Target, a GNAT acetyltransferase domain-containing protein from Fulvivirgaceae: METVTLNSTHKKKEFSCGEGSLDSYIKIQAGQDQKKRVSICFVLAEGDGMIKGYYTLANDSISRDSIPASLGKTMPYKKLPVTLIGRLARDERYKGGGIGPWLVVDALKKALRVSDEISSIAVVVDPLHEKAADFYEKFGFVKLQDTTRMFMSMETIRDAFEEKTKGKK

Starting binder, a nanobody (VHH): QVQLQESGGGLVQAGGSLRLSCVASGRTSGLLLMVWFRQAPGKERKFVAAIVASYTEYAESVKGRFTISRDNAKNTVHLQMNSLKPEDTAVYYCHSTSATDYYDYWGKGTQVTVSS

The two are predicted to dock like this:
Amino acid sequence: METVTLNSTHKKKEFSCGEGSLDSYIKIQAGQDQKKRVSICFVLAEGDGMIKGYYTLANDSISRDSIPASLGKTMPYKKLPVTLIGRLARDERYKGGGIGPWLVVDALKKALRVSDEISSIAVVVDPLHEKAADFYEKFGFVKLQDTTRMFMSMETIRDAFEEKTKGKK
Amino acid sequence: QVQLQESGGGLVQAGGSLRLSCVASGRTSGLLLMVWFRQAPGKERKFVAAIVASYTEYAESVKGRFTISRDNAKNTVHLQMNSLKPEDTAVYYCHSTSATDYYDYWGKGTQVTVSS
Repeated sequence: METVTLNSTHKKKEFSCGEGSLDSYIKIQAGQDQKKRVSICFVLAEGDGMIKGYYTLANDSISRDSIPASLGKTMPYKKLPVTLIGRLARDERYKGGGIGPWLVVDALKKALRVSDEISSIAVVVDPLHEKAADFYEKFGFVKLQDTTRMFMSMETIRDAFEEKTKGKK
Repeated sequence: QVQLQESGGGLVQAGGSLRLSCVASGRTSGLLLMVWFRQAPGKERKFVAAIVASYTEYAESVKGRFTISRDNAKNTVHLQMNSLKPEDTAVYYCHSTSATDYYDYWGKGTQVTVSS
């Protein structure tokens, strides 16, 4: 399986994930956001263009003071570059098929790769509600101080997703 | 190169239990999401269960009966299958997508047969 950037072959009008804002986003706004380079929408689709799910990536920043002190102490700047998963949604027809966790892992993989060329200290998410926050928490995201935003450090992403004997260079 | 090897299949009576294992070997860094699929004769492969970090997800047909777990120290994923039904008869496959090389990896499968 592989995500591709949203394009005209995708059946956007049929997408329904159970969250109206996420349904409307891919139908109405995602194409414009890509053209303006404010966010990129990555889609997992069937061969006929039926959308199983999507996520978006964008650059963002967070305050050093909002991250755990153990990590913040090592950081030289008050504003730190991060990668935002702005949206993540799975069509309800694919519920119970492992698509949600697959999309999270694919997003983290892309973020980790890009971090070798464009600095980013973490991936961040802005959960829509408590149920979404519980979902991200199970992947190892933690809540930032004084906000609903959650993050996973790039170091944690690398360590948590590698085996005990790390891969070669 | 990653190799996935399933074991623990066999013949069991309805209502019984089996525990499947999938051992990963080779260059196993980046095997983040581990998935069990199953394929009955003449049918498509169907999702059974997935695990990544502490997140687990199950197909509706196995929820409450099957439990997926992972031992990262041993590079092993387990599927505990309880209250087995004849409909669970299939070849069970272990699957992962590497986070570092984009390849999909599949095991060779293990047969589970549930007699009525």

The site spans a glycine loop of the target (G96 to G98), the helix that follows it (P101, W102, K109, R113), a second helical patch (F135, K138, F139) and the segment around F161. The nanobody meets the glycine loop with framework F47 and CDR2 E57, and the second patch with CDR2 residues 52 to 55. Its CDR1 reaches target P101, W102 and F161, while its CDR3 lies against K109 and R113.

Numbering is sequential along each chain and follows no antibody scheme. All substitutions are in the binder, and each mutant is built on and compared with the best design so far, the current lead. The structures and binding effects are model predictions, so experiments could give different results.

Mutant 1 combines L31I in CDR1 with T97E in CDR3 and is predicted to boost binding. Binder T97 only grazes target W102 and K109, whereas the longer, acidic E97 packs against and hydrogen-bonds to W102 and forms a salt bridge with K109. Binder I31 gives up the leucine's faint contact with target F161. Elsewhere, binder S29 gains packing on target K164 and binder L33 loses it on P101. The glutamate is the likelier source of the gain, although it is not tested alone. This mutant becomes the current lead.

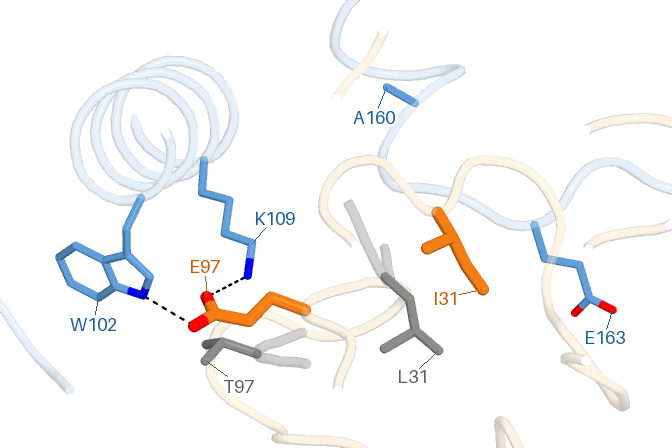
T97E and L31I near target W102, K109, A160 and E163, with old side chains in gray, new ones in orange and target residues in blue. The close-ups each come from a single predicted structure, whose polar contacts are dashed; the discussion ignores those that don't recur across predictions.

Mutant 2, L32I with D101Y, ranks lower. In CDR1, L32 packs against target V105, A160 and F161, but I32 holds no steady contact, and binder S29 leaves target K164. In CDR3, Y101 lies against target K109 and R113, where the aspartate had no stable partner. The lost packing or the removal of an acid near basic residues may outweigh this new contact. Neither substitution is kept.

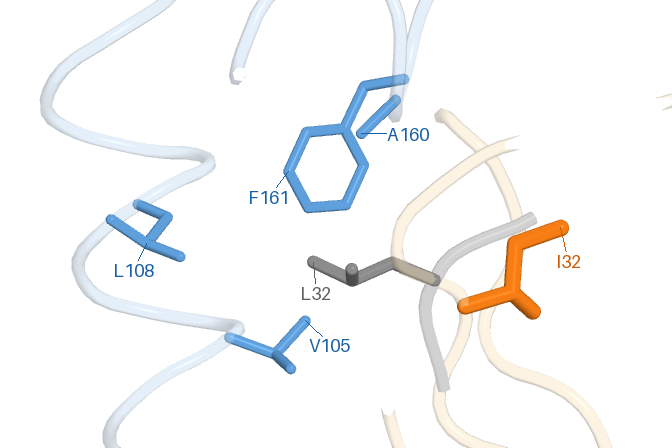
L32I with target V105, L108, A160 and F161.

Mutant 3, T100R in CDR3, is predicted to be tolerated, with little change in rank. The threonine has no steady partner, and the arginine forms a salt bridge with target E162. CDR1 contacts also change: S29 moves from target K164 to A160 and I31 gains A160 and F161, while L32 loses V105 and F161. Gains and losses may cancel, and the current lead stands.

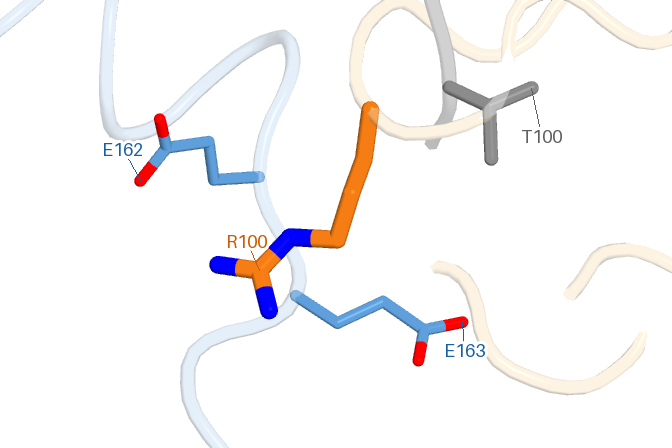
T100R with target E162 and E163.

With G30F in CDR1, mutant 4 ranks about level with the current lead. The glycine only brushes target A160, F161 and E162. The phenylalanine packs on A160, but binder S29 loses target K164. This pose seems to have room for a ring without profiting from it, and G30 stays.

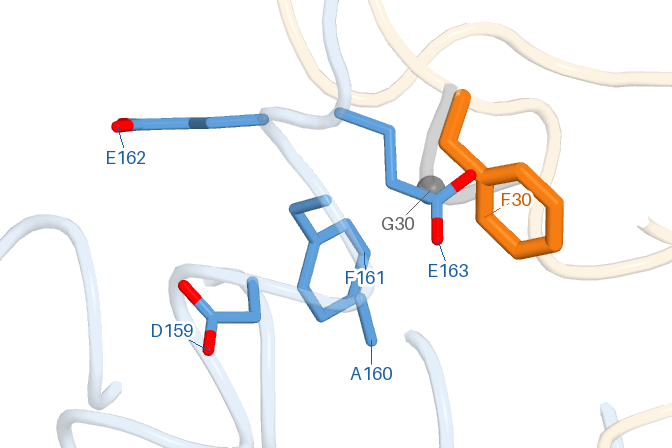
G30F beside target residues D159 to E163.

Mutant 5 pairs Y55G with D101Y and is expected to be a far weaker binder. In the current lead, CDR2 Y55 packs among target P101, F135, K138 and F139, while binder D101 has no steady contact. The mutant yields no reliable model of the complex. Glycine would leave this largely hydrophobic pocket empty, a plausible cause, though D101Y may contribute. Both are discarded.

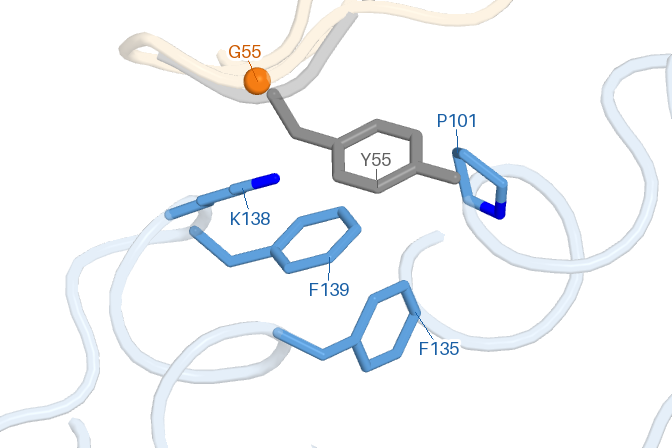
Y55G with target P101, F135, K138 and F139.

L33N and S98N, together in mutant 6, are predicted to be severely damaging. CDR1 L33 normally rests on target W102, and CDR3 S98 lies at the edge of target K109. No dependable pose emerges for the mutant. A polar amide is probably a poor replacement for leucine against a tryptophan ring, but the two effects cannot be separated, and the current lead is unchanged.

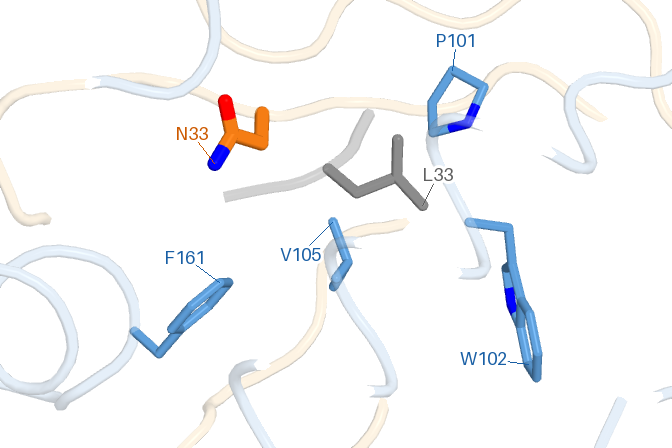
L33N with target P101, W102, V105 and F161.

Mutant 7, carrying I31V and Y55H, ranks far lower and cannot be placed on the target with confidence. Since binder I31 has no steady contact in the current lead, suspicion falls on position 55. Histidine is aromatic, but it is smaller and more polar than tyrosine and may fit poorly between target F135 and F139. The pair is dropped.

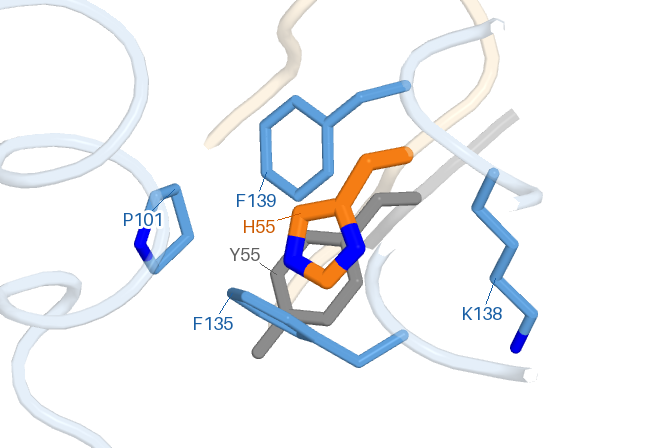
Y55H with target P101, F135, K138 and F139.

Mutant 8 joins G30F to Y55I and is greatly inferior by the score. Its binding mode is again unresolved. G30F alone is neutral on this same lead, which implicates Y55I: a branched aliphatic side chain apparently cannot reproduce the packing of the flat ring. The current lead remains.

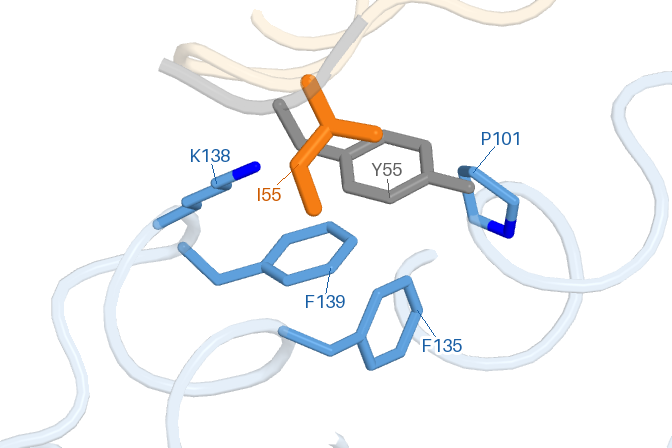
Y55I with target P101, F135, K138 and F139.

In mutant 9, the CDR1 substitutions L32W and L33I are predicted to diminish binding. Binder W32 keeps target A160 and F161 and trades V105 for L108 and M152, while I33 keeps target W102 and adds V105. Binder V52 also gains target V105, and binder T100 gains E162. The broader contact does not explain the decline, though the bulky indole might strain the loop. Neither substitution is adopted.

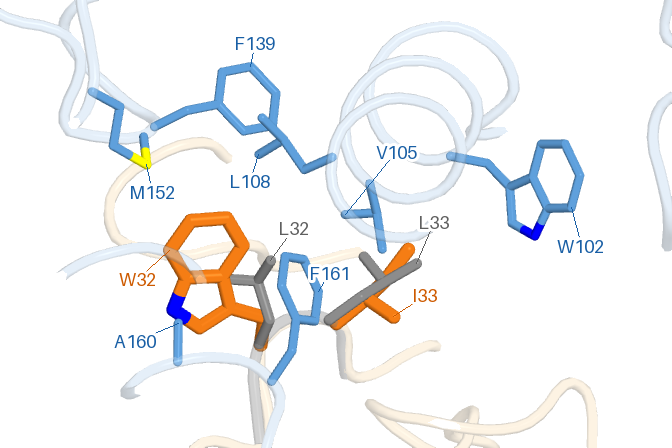
L32W and L33I with target W102, V105, L108, M152, A160 and F161.

Mutant 10, Y55V alone, is expected to bind much more weakly. The tyrosine's packing on target P101, F135, K138 and F139 gives way to a complex with no trustworthy pose. Replacing Y55 can therefore be enough to cause a large predicted loss, presumably because this pocket needs size and shape as well as hydrophobicity. Y55 is retained.

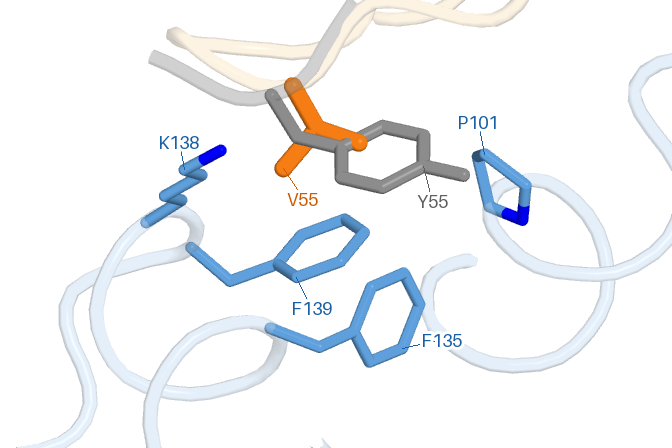
Y55V with target P101, F135, K138 and F139.

Mutant 11 combines L32I with A53G and is superior by the score. Binder I32 packs only on target A160, giving up V105 and F161. In CDR2, A53 packs on target F139, whereas G53 merely skims K138. The reduced contacts do not account for the gain, although glycine may let CDR2 settle more comfortably. L32I also appears in the lower-ranked mutant 2, so its effect is hard to judge apart from its partner. Both substitutions enter the current lead.

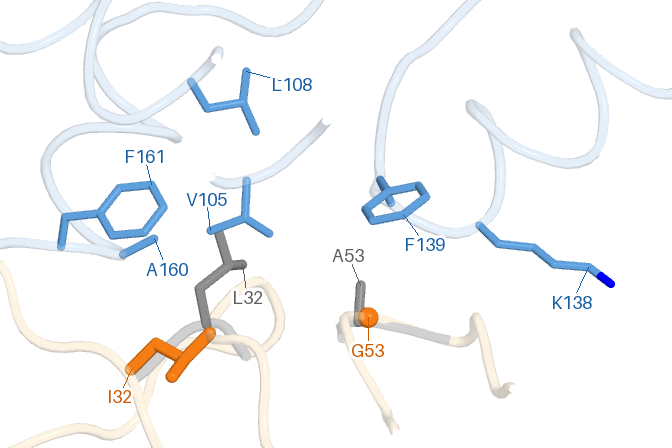
L32I and A53G with target V105, L108, K138, F139, A160 and F161.

S54D with Y103E, mutant 12, is predicted to diminish binding sharply. CDR2 S54 hydrogen-bonds to the backbone of target K138 through both its main chain and its side chain. D54 keeps the main-chain bond and packs on K138, but loses the other, consistent with a carboxylate being unable to donate as a hydroxyl does. Neither tyrosine nor glutamate at binder position 103 makes steady target contact, though an indirect effect on CDR3 is possible. The mutant is set aside.

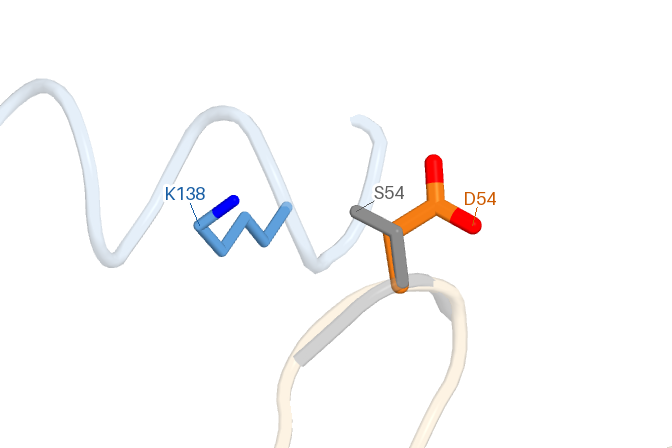
S54D with target K138.

Mutant 13, Y103W in CDR3, is inferior by the score. Neither ring engages the target steadily, so the contacts offer no explanation. Tyrosine may help shape the loop, and it is kept.

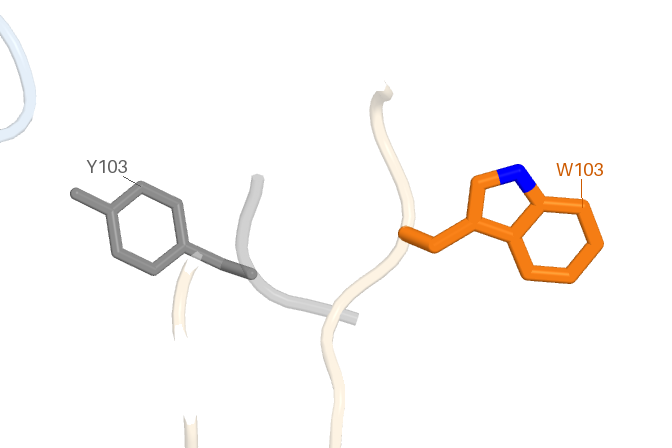
Y103W, with the old binder laid onto the new pose and no target residue close enough to draw.

Mutant 14 carries E57Y and Y102E and ranks far below the current lead, with no convincing pose. Binder E57 hydrogen-bonds to the backbone of target G96, G97 and G98, where exposed amides would suit a carboxylate much better than a phenol. Binder Y102 packs on target K109 and R113 and hydrogen-bonds to R113. Glutamate there would complement the charge but remove the ring. Either loss could be responsible, and both original residues stay.

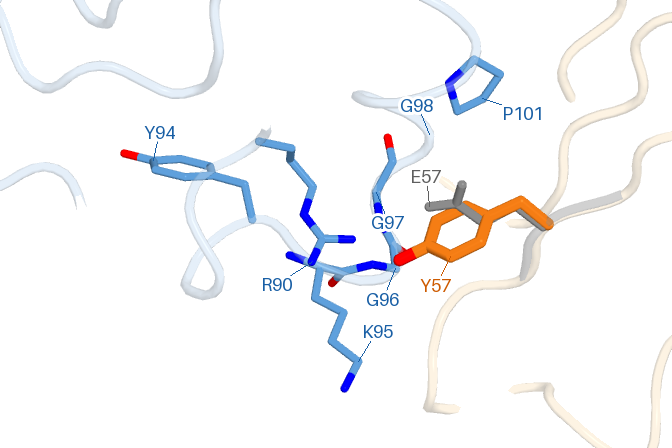
E57Y near target K95, G96, G97 and G98, with the mutant laid onto the earlier design's pose.

Mutant 15, A99V in CDR3, is predicted to be advantageous. In the current lead A99 packs on target F161, whereas V99 sits against L108, K109 and I157. CDR1 gains contacts too: G30 forms a main-chain hydrogen bond with target R158, and I31 forms one with I157 and packs on M152. The added methyl groups appear to fill a hydrophobic recess and favor closer backbone pairing nearby. This mutant becomes the current lead.

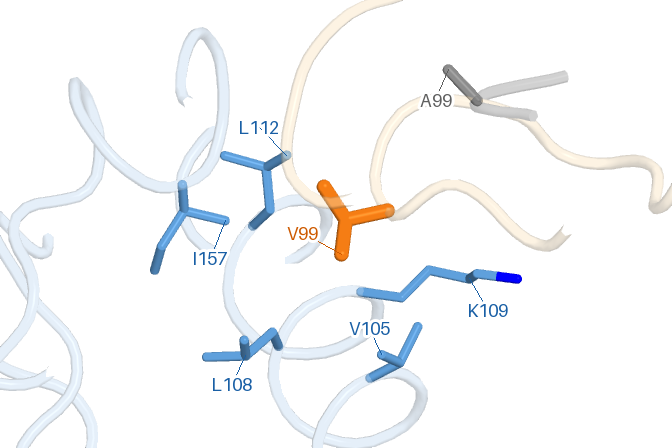
A99V with target V105, L108, K109, L112 and I157, the old binder laid onto the new pose.

Mutant 16, S29M with Y58H, leaves predicted binding essentially unchanged. Binder residue 29 goes from grazing target R158 and E162 to grazing R158 and D159, and binder residue 58 has only marginal contact with target G96 in either form. Both positions seem peripheral, and the substitutions are not carried forward.

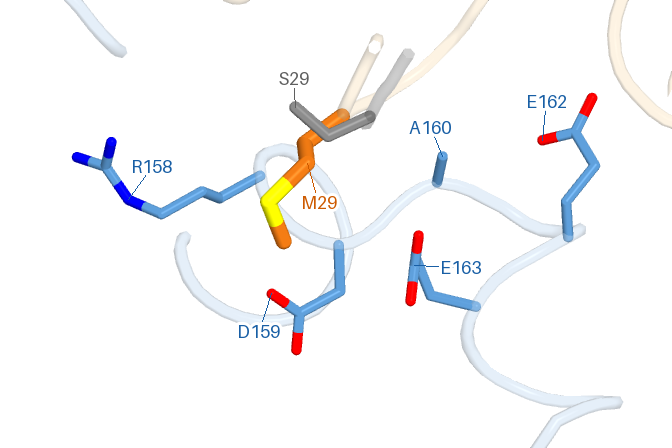
S29M with target R158, D159, A160, E162 and E163.

For mutant 17, V52E and Y55F in CDR2 are predicted to be highly damaging, and no reliable pose is found. V52E puts a charge where valine packs on target F139. Y55F keeps the ring that lies among target P101, F135, K138 and F139 but removes its hydroxyl. Burying the acid may be the greater cost, so it remains open whether phenylalanine alone would serve. The current lead is kept.

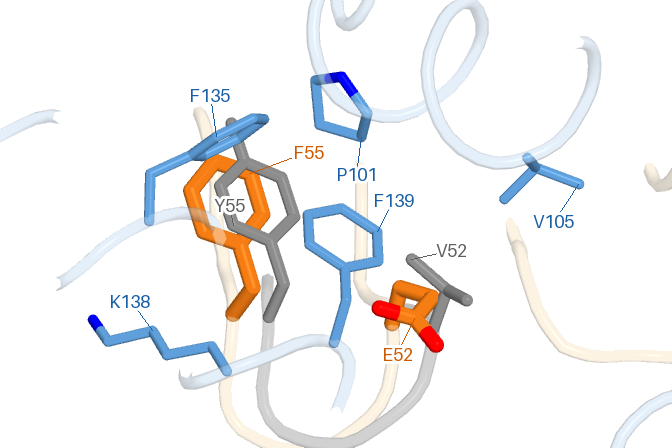
Y55F and V52E with target P101, V105, F135, K138 and F139.

Mutant 18, G30S, is expected to be a weaker binder. The main-chain hydrogen bond from binder G30 to target R158 disappears, and the serine only brushes A160. Neighboring binder I31 also loses its main-chain bond to target I157 and its packing on F161. Glycine probably permits the conformation this pairing needs, which would explain why G30F is tolerated in an earlier lead that lacks these bonds. G30 is retained.

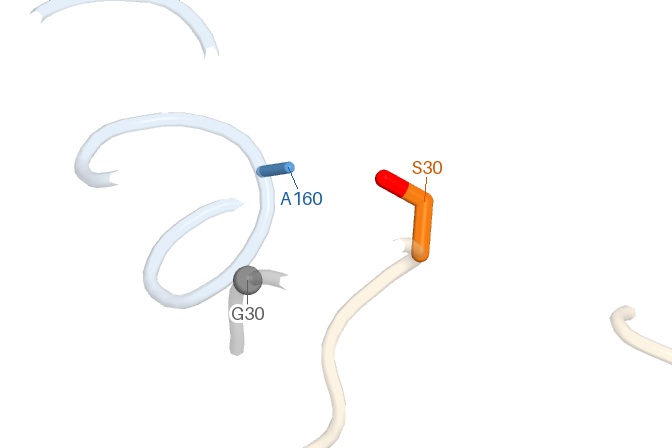
G30S near target A160, with the old binder laid onto the new pose.

The best design overall is mutant 15, which carries L31I, L32I, A53G, T97E and A99V. It ranks far above the starting nanobody, and its interface is predicted with confidence.

Final sequence: QVQLQESGGGLVQAGGSLRLSCVASGRTSGIILMVWFRQAPGKERKFVAAIVGSYTEYAESVKGRFTISRDNAKNTVHLQMNSLKPEDTAVYYCHSESVTDYYDYWGKGTQVTVSS

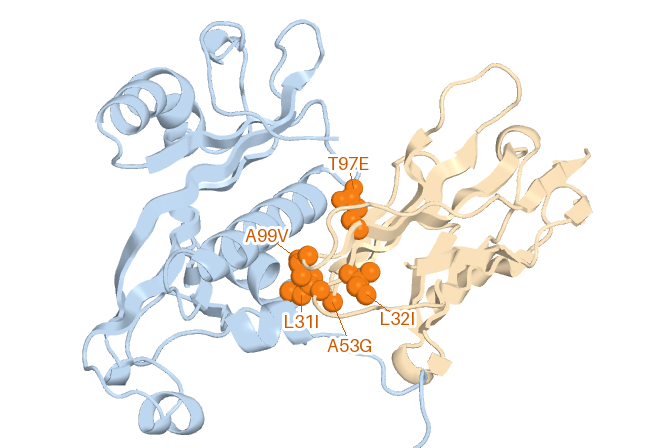
The final complex, with the target in pale blue, the binder in pale orange and the side chains that differ from the start as orange spheres.

Against this target, the predictions favor tyrosine at binder position 55, in the pocket formed by target P101, F135, K138 and F139, supported by hydrophobic V52 and the hydrogen bonds of S54. They favor an acid at binder 57 facing the glycine loop, another at 97 reaching target W102 and K109, and a ring at 102 against target R113. The clearest single gain comes from a compact hydrophobe, binder V99, against target L108, K109 and I157. In CDR1, the preferred design has leucine at 33 on target W102, with G30 and I31 pairing through their main chain with target R158 and I157.

The predictions argue against smaller or aliphatic residues at binder 55, serine at 30 once that pairing has formed, and tryptophan at 103. Less certainly, because the evidence comes from double mutants, they disfavor polar residues at 33 and 52, aspartate at 54 and tryptophan at 32. Extra contacts at the rim, such as a salt bridge from binder 100 or a ring at 30, bring no predicted benefit on their own.